Designing a minibinder against a Halorientalis universal stress protein

The surface we are looking at belongs to a universal stress protein from Halorientalis. It combines the edge of a beta sheet with the end of a neighbouring helix, offering backbone hydrogen bonds and a hydrophobic patch with a polar rim. A 65-residue minibinder covers it with a strand and a helix of its own.

The target sequence is: MVFLVPYDGSELSKAALERATDFASDEEIIALTVIPSGRHYAEMKGWTDETVAADDVQSRLEAEVADIAPQATFEVVRTESRPPSAKIAKIIRRKAIAHDASVVFLGSAHAGRRTSPVSSIGPGVVSDESYDVYLARTRN

The starting binder is: QFFQYIFQLIFEDNKFKLVATLQEGEGEEEEEEEEAVEVEEVENPEAAKRVFRRLLRRVRRLRAQ

Here is the predicted structure of the unmutated complex.
């Protein structure tokens, strides 16, 4: 069985990955990162700085995942520049189905915010699918 | 038809609770209190694993019927 954890370097996705690690017994943990082409998305997410080029973004995110969840498998999906959030959600759903995931662990903020491009991928993943969902929340 | 459970660990009334809510149909889960299908109190977040694993097995059994 598989726990699938979409990971984007945010505190919420880190919390989700930690929880998946805590709750797993014999499940494989797959940390799934979607990396759009070009620099724009990576800069928006804070994946780059003056010392980390776009080509090194995957290695940086992989190292972050390994630090949080050494047992997790790191998986990358590359896609076009500036993908709409619905496409990212579709990629996540397709990967959950392909891996026969039992649970998808998502970071979710409940603080009344519904209109953030990044936060809108949650509804597209939470749907009538063959997997269940764990929501890791912001602690405040 | 598939069911989807949404699991959350919440802190309420000075207690940790692991909650599983059934996501089905277009119920009007308004901003008011949602009715959880399964709720178990846990002593602390570290104790939640055993409860989560038990709830997950239970909901999987229900789905397989």
């Amino acid at each position: 069985m598989v726990f699938l954890v979409p990971y984007d370097g945010s505190e919420l996705s880190k919390a989700a990955l930690e929880r998946a690690t805590d709750f797993a017994s014999d499940e494989e943990i797959i940390a799934l990162t979607v990396i759009p082409s070009g620099r724009h998305y990576a800069e928006m997410k804070g994946w780059t700085d003056e010392t980390v080029a776009a080509d090194d973004v995957q290695s940086r995110l992989e190292a972050e995942v390994a630090d949080i969840a050494p047992q997790a498998t790191f998986e990358v999906v590359r896609t076009e520049s500036r993908p709409p959030s619905a496409k990212i959600a579709k990629i996540i759903r397709r990967k959950a189905i392909a891996h026969d995931a039992s649970v998808v662990f998502l970071g979710s903020a409940h603080a009344g915010r519904r209109t953030s491009p990044v936060s809108s991928i949650g509804p597209g993943v939470v749907s009538d699918e063959s997997y269940d969902v764990y929501l890791a929340r912001t602690r405040n | 038809q598939f069911f989807q459970y949404i699991f959350q660990l919440i802190f309420e009334d000075n207690k940790f609770k692991l909650v599983a809510t059934l996501q089905e149909g277009e119920g009007e889960e308004e901003e008011e209190e949602e009715e959880a299908v399964e709720v178990e109190e846990v002593e602390n977040p570290e104790a939640a694993k055993r409860v989560f694993r038990r709830l997950l097995r239970r909901v999987r059994r229900l789905r397989a019927q």

Every structure and outcome here is a computed prediction, untested by experiment. Each step edits the best binder so far, which we call the template.

We begin with F52Y and L56V in the binder's helix. Phe52 rests against the target's Phe23 and Tyr134, and Leu56 against its Val103. The modelled interaction gets much weaker, and no reliable pose emerges. A hydroxyl may be unwelcome in this greasy patch, or valine may be too short.

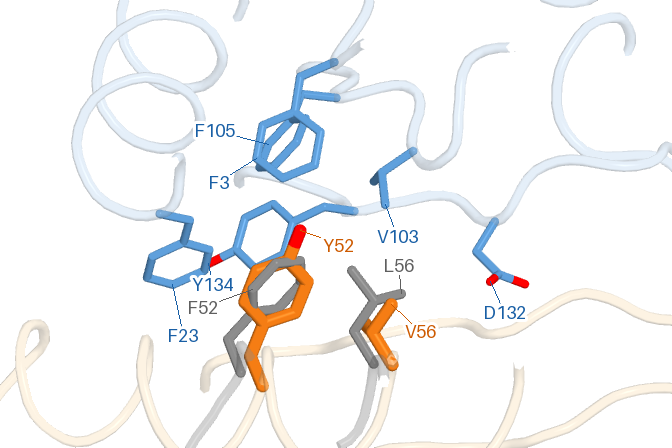
F52Y and L56V are overlaid on the template's pose near target Phe23, Val103 and Tyr134, with old side chains gray, new ones orange and target residues blue. The close-ups each come from a single predicted structure, whose polar contacts are dashed; only those that persist from model to model count as bonds in the text.

Next come R53N and R60Y. Binder Arg53 hydrogen-bonds to the target's Phe23 backbone and Ser25 and forms a salt bridge with Glu27, while Arg60 bonds to the backbone of target Ser102. Computed binding goes down. Asn53 only grazes the old partners and Tyr60 finds no lasting contact, so asparagine may simply lack the reach.

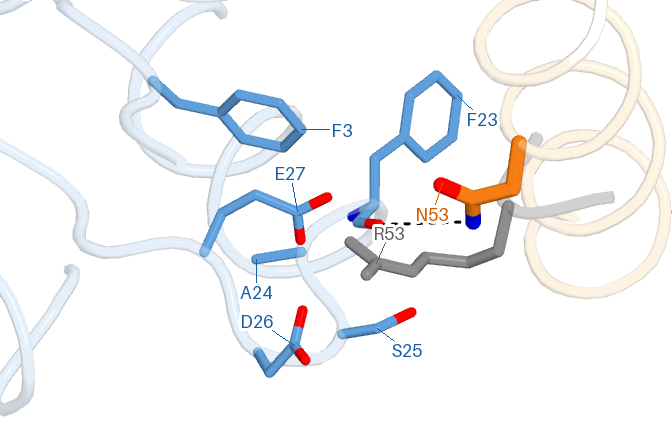
R53N is shown with target Phe23, Ser25 and Glu27.

Moving to the binder's strands, we try F7M and L18P. Phe7 lies against target Asp132 and Tyr134 and pairs its backbone with Val133 and Leu135, extending the target's sheet. Leu18 just brushes Tyr134. The predicted loss is large, and the binder cannot be placed with confidence. Losing the ring could be responsible, as could proline, which lacks the amide hydrogen used in strand pairing.

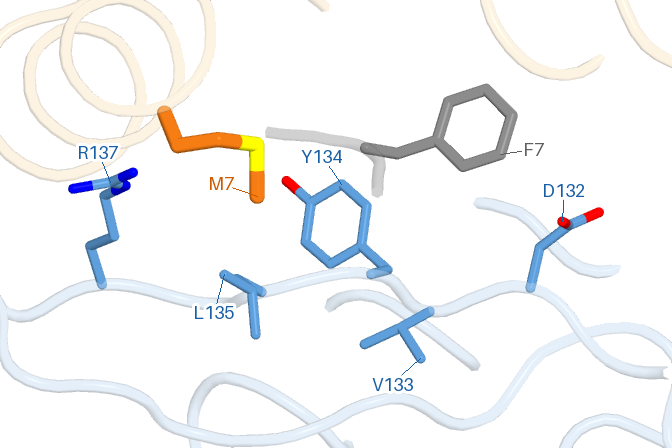
F7M is overlaid on the template's pose beside target Asp132 and Tyr134.

F52N and R53Q change the helix neighbours that both meet target Phe23, one by packing and one by hydrogen bonding. This variant is far inferior by the score and has no dependable pose. Small, polar asparagine plausibly leaves the hydrophobic patch uncovered, though this step cannot separate the edits.

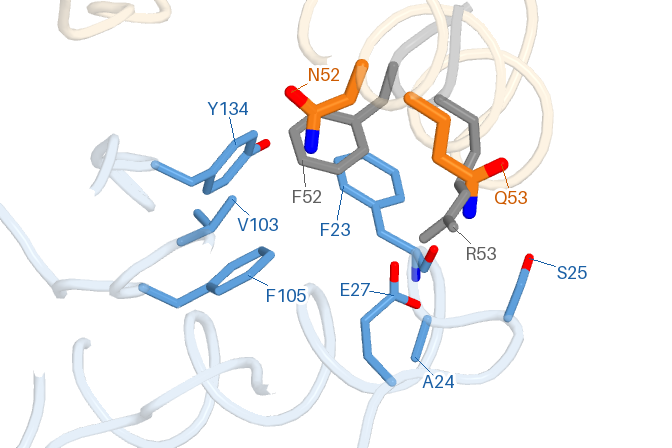
F52N and R53Q are overlaid on the template's pose near target Phe23, Glu27 and Tyr134.

Now F7M, at the sheet edge, comes with K49Y. Binder Lys49 leans on target Phe23 and bonds to the Ala24 backbone. Computed binding drops sharply, leaving the pose uncertain. With no proline involved this time, suspicion of F7M grows, although losing the lysine may also matter.

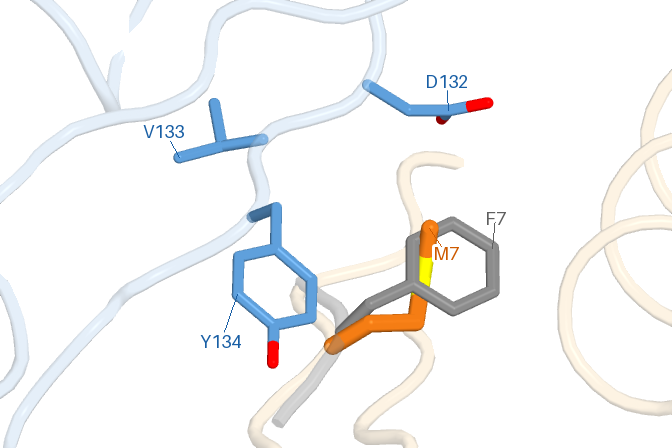
F7M appears beside target Asp132, Val133 and Tyr134.

F7A and L9E alter that same ring and a nearby leucine, which lightly touches target Arg19 and Tyr134. We get another large predicted loss, without a trustworthy pose. Each replacement of Phe7 has had a companion edit, but together they suggest that its packing on Tyr134 helps seat the strand.

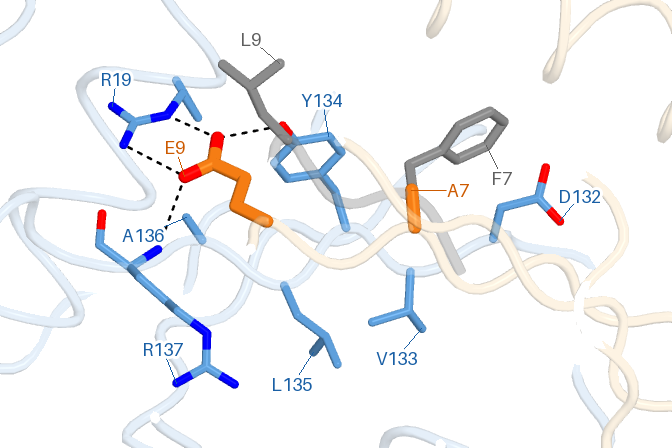
F7A and L9E are drawn with target Arg19, Asp132 and Tyr134.

The following step makes F2Y and L56M, where binder Phe2 touches target Asp128 and Leu56 touches target Val103. Computed binding is essentially unchanged. Tyr2 shifts to the target's Glu129, and Met56 reaches its Phe3 as well as Val103. Methionine apparently serves as a comparable hydrophobic filler, but the template stays as it is.

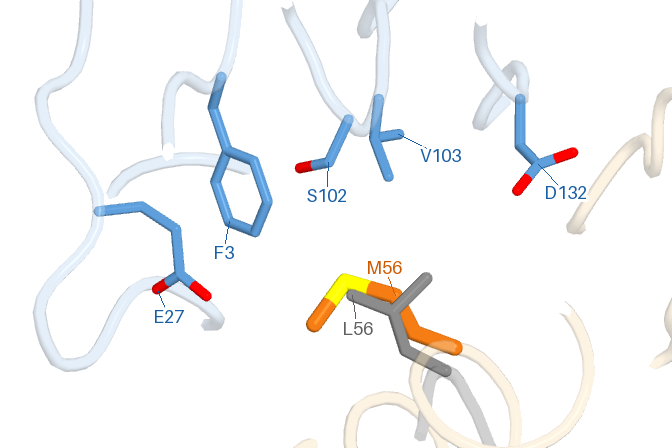
L56M is shown with target Phe3 and Val103.

F2W and R60M replace the residues that contact target Asp128 and Ser102, respectively. By the score, it is about a tie. Trp2 lies on target Glu129, while Met60 gives up the hydrogen bond and packs against target Met1 and Ser102. That bond seems dispensable.

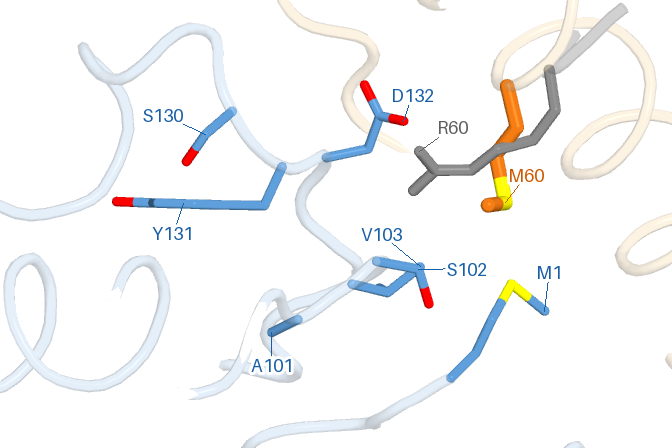
R60M appears with target Met1 and Ser102.

Consider Y5T with R63Q. Binder Tyr5 sits against target Asp132 and makes backbone bonds to it and Val133, while Arg63 forms a salt bridge with the same aspartate. The modelled interaction gets weaker. Thr5 keeps the tyrosine's contacts, but Gln63 hardly reaches Asp132, making the lost charge pair the likelier cause.

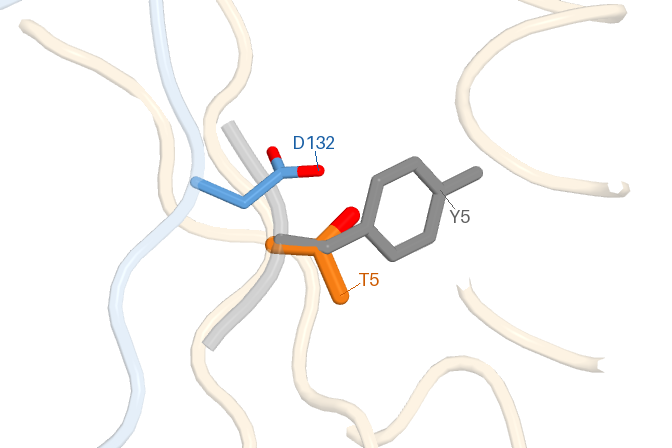
Y5T is drawn beside target Asp132.

Then we have Q23M and R60I. The binder's Gln23 skims target Val126, and its Arg60 bonds to target Ser102. Predicted binding holds roughly level. Met23 has no stable partner, and Ile60 settles against target Met1, again suggesting that position 60 is permissive.

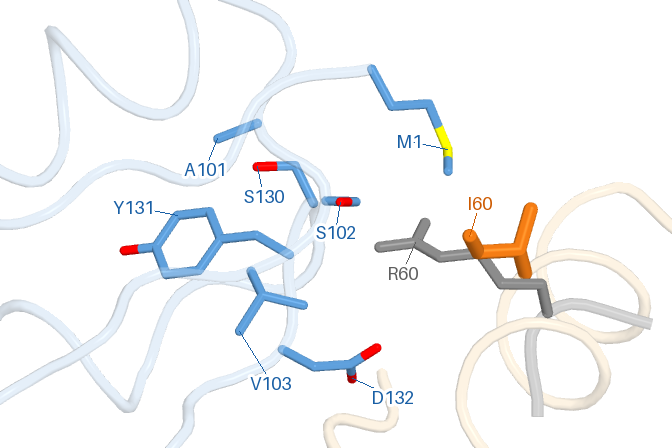
R60I is shown near target Met1 and Ser102.

Y5Q and L9M both fall in the pairing strand, where Tyr5 lies on target Asp132 and Leu9 grazes target Arg19 and Tyr134. This is a predicted gain, and both edits enter the template. Gln5 preserves the backbone bonds and adds a side-chain hydrogen bond to Asp132, while Met9 brushes target Phe23, Tyr134 and Asn140. An amide suits a carboxylate partner, which may explain the gain, though methionine could contribute.

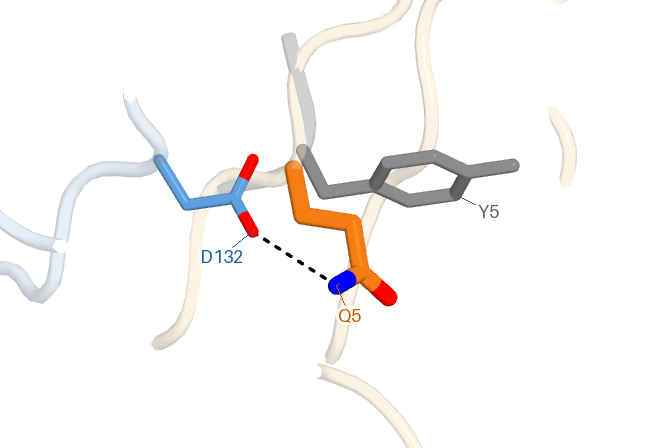
Y5Q appears next to target Asp132.

On this template, M9L restores leucine at that light contact, and N44G changes a binder loop residue with no persistent target partner. The result is inferior by the score. Leu9 again grazes target Arg19 and Tyr134. The contacts explain little here: methionine may fit better, or glycine may loosen the loop.

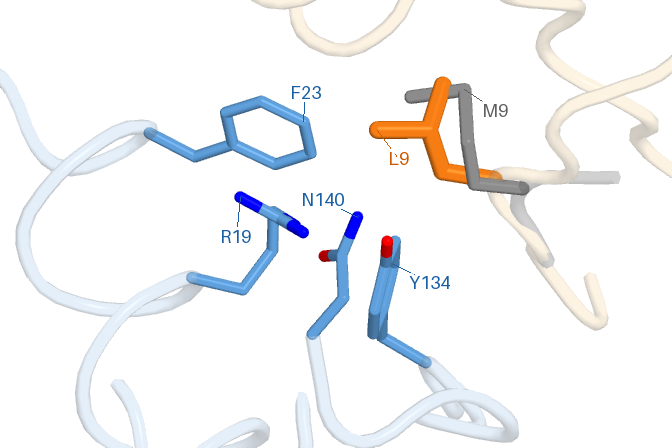
M9L is drawn among target Arg19, Phe23, Tyr134 and Asn140.

Now take F2W with Q8E. Binder Phe2 is only just in touch with target Asp128, and Gln8 packs against and hydrogen-bonds to target Arg137. Computed binding goes up, so both edits carry forward. Trp2 has no consistent contact, whereas Glu8 forms a salt bridge with target Arg114. A negative charge probably suits these arginines, although the edits are not tested apart.

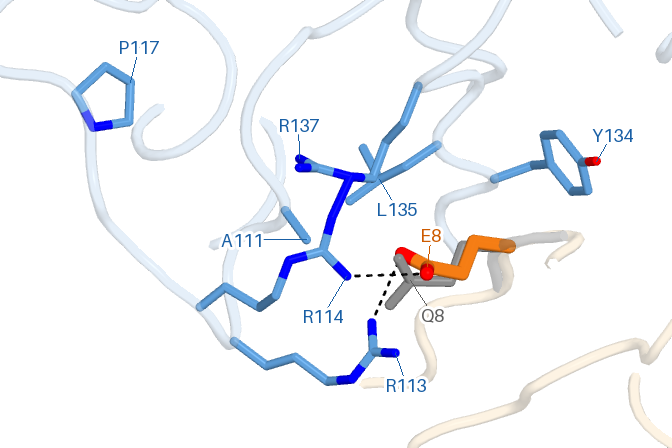
Q8E is shown with target Arg114 and Arg137.

Q4L and L18Y follow. Binder Gln4 rests on target Val126 and bonds to its backbone, while Leu18 skims target Tyr134. The modelled interaction becomes far weaker, with no convincing pose. Leucine cannot supply that hydrogen bond, and tyrosine may crowd the interface, so either could be to blame.

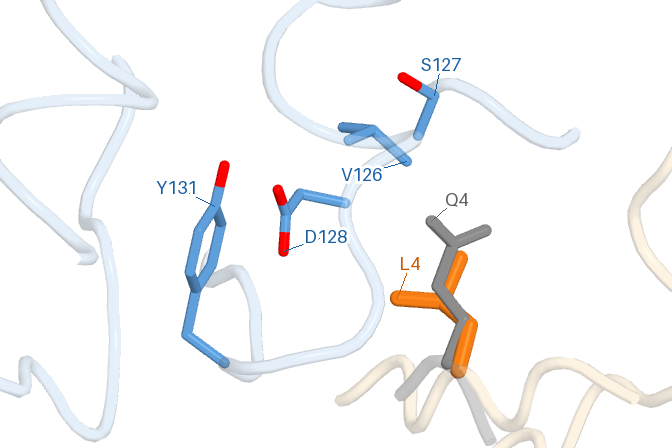
Q4L is overlaid on the template's pose near target Val126, Ser127 and Tyr131.

Back in the helix, we try F52I and R63L. In this template Phe52 nestles among target Phe3, Phe23, Val103 and Phe105, and Arg63 engages target Ser130, Tyr131 and Asp132. Computed binding falls steeply, and the placement is unreliable. Both new residues are hydrophobic, so the missing ingredient is presumably the broad ring, the positive charge, or both.

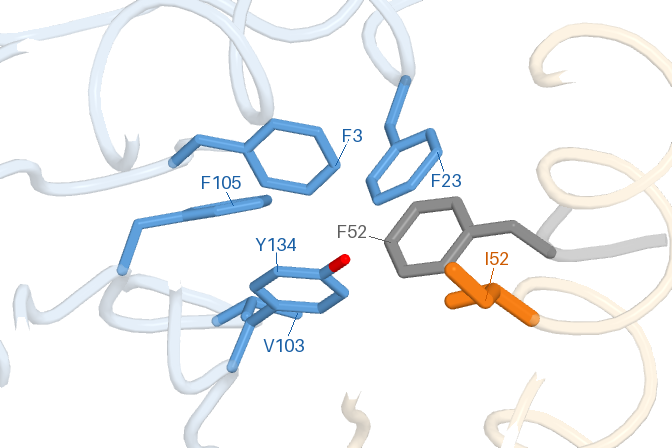
F52I appears among target Phe3, Phe23, Val103 and Phe105.

Q5Y and M9L bring back the starting residues where Gln5 bonds to target Asp132 and Met9 now lies against target Tyr134. A large predicted loss follows. The strand still pairs, but Tyr5 lacks the side-chain hydrogen bond and Leu9 scarcely meets Tyr134. This supports glutamine and methionine as a pair, without dividing the credit.

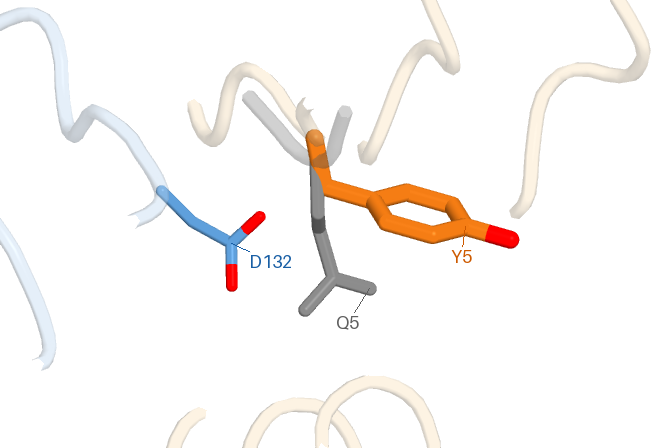
Q5Y is drawn next to target Asp132.

R53Q and R60Q swap helix arginines for glutamines. Arg53 engages target Phe23, Ser25 and Glu27, while Arg60 by now only brushes target Met1. The variant is superior by the score and becomes the template. Gln53 keeps the bond to the Phe23 backbone and hydrogen-bonds to Glu27, and Gln60 grazes Met1 and Ser102. Glutamine seems to reach where asparagine falls short, though the contacts do not explain its advantage over arginine here, and either edit may be responsible.

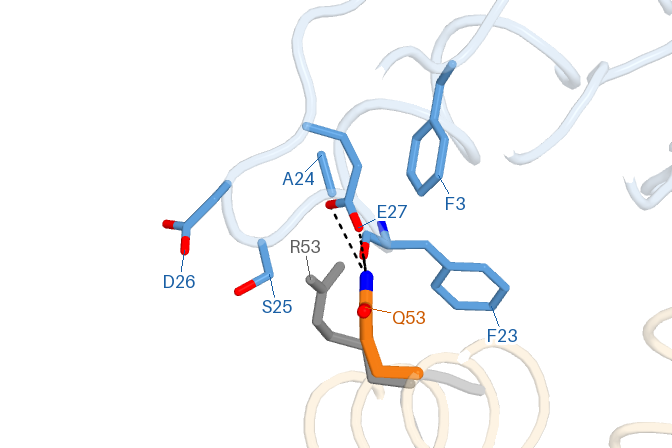
R53Q is shown with target Phe23, Ser25 and Glu27.

That is our best design, far superior to the start by the score and confidently modelled. It carries F2W, Y5Q, Q8E, L9M, R53Q and R60Q.

Its sequence is: QWFQQIFEMIFEDNKFKLVATLQEGEGEEEEEEEEAVEVEEVENPEAAKRVFQRLLRRVQRLRAQ

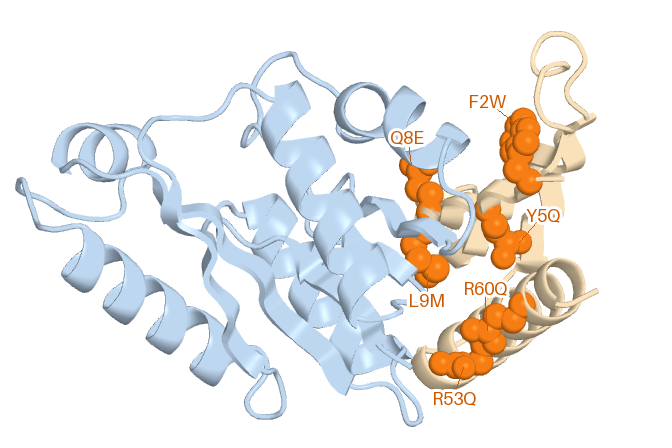
The whole final complex shows the target in pale blue and the binder in pale orange, with side chains that differ from the start as orange spheres.

So what does this target want? The predictions favor a binder strand paired with target Val133 and Leu135. Along it, they favor glutamine at 5 to bond with Asp132, phenylalanine at 7 and methionine at 9 to cover Tyr134, and an acid at 8 facing the target's arginines, with Arg137 its partner in the final model.

From the binder's helix, they favor phenylalanine at 52 in the hydrophobic patch, leucine or methionine at 56, a long hydrogen-bonding side chain at 53, and arginine at 63 opposite target Asp132. Positions 2 and 60 appear more forgiving. Bearing in mind that all edits come in pairs, the predictions argue against replacing the binder's Phe7 or Phe52, putting proline in its strands, or trading its polar Gln4, Lys49 or Arg63 for greasier residues.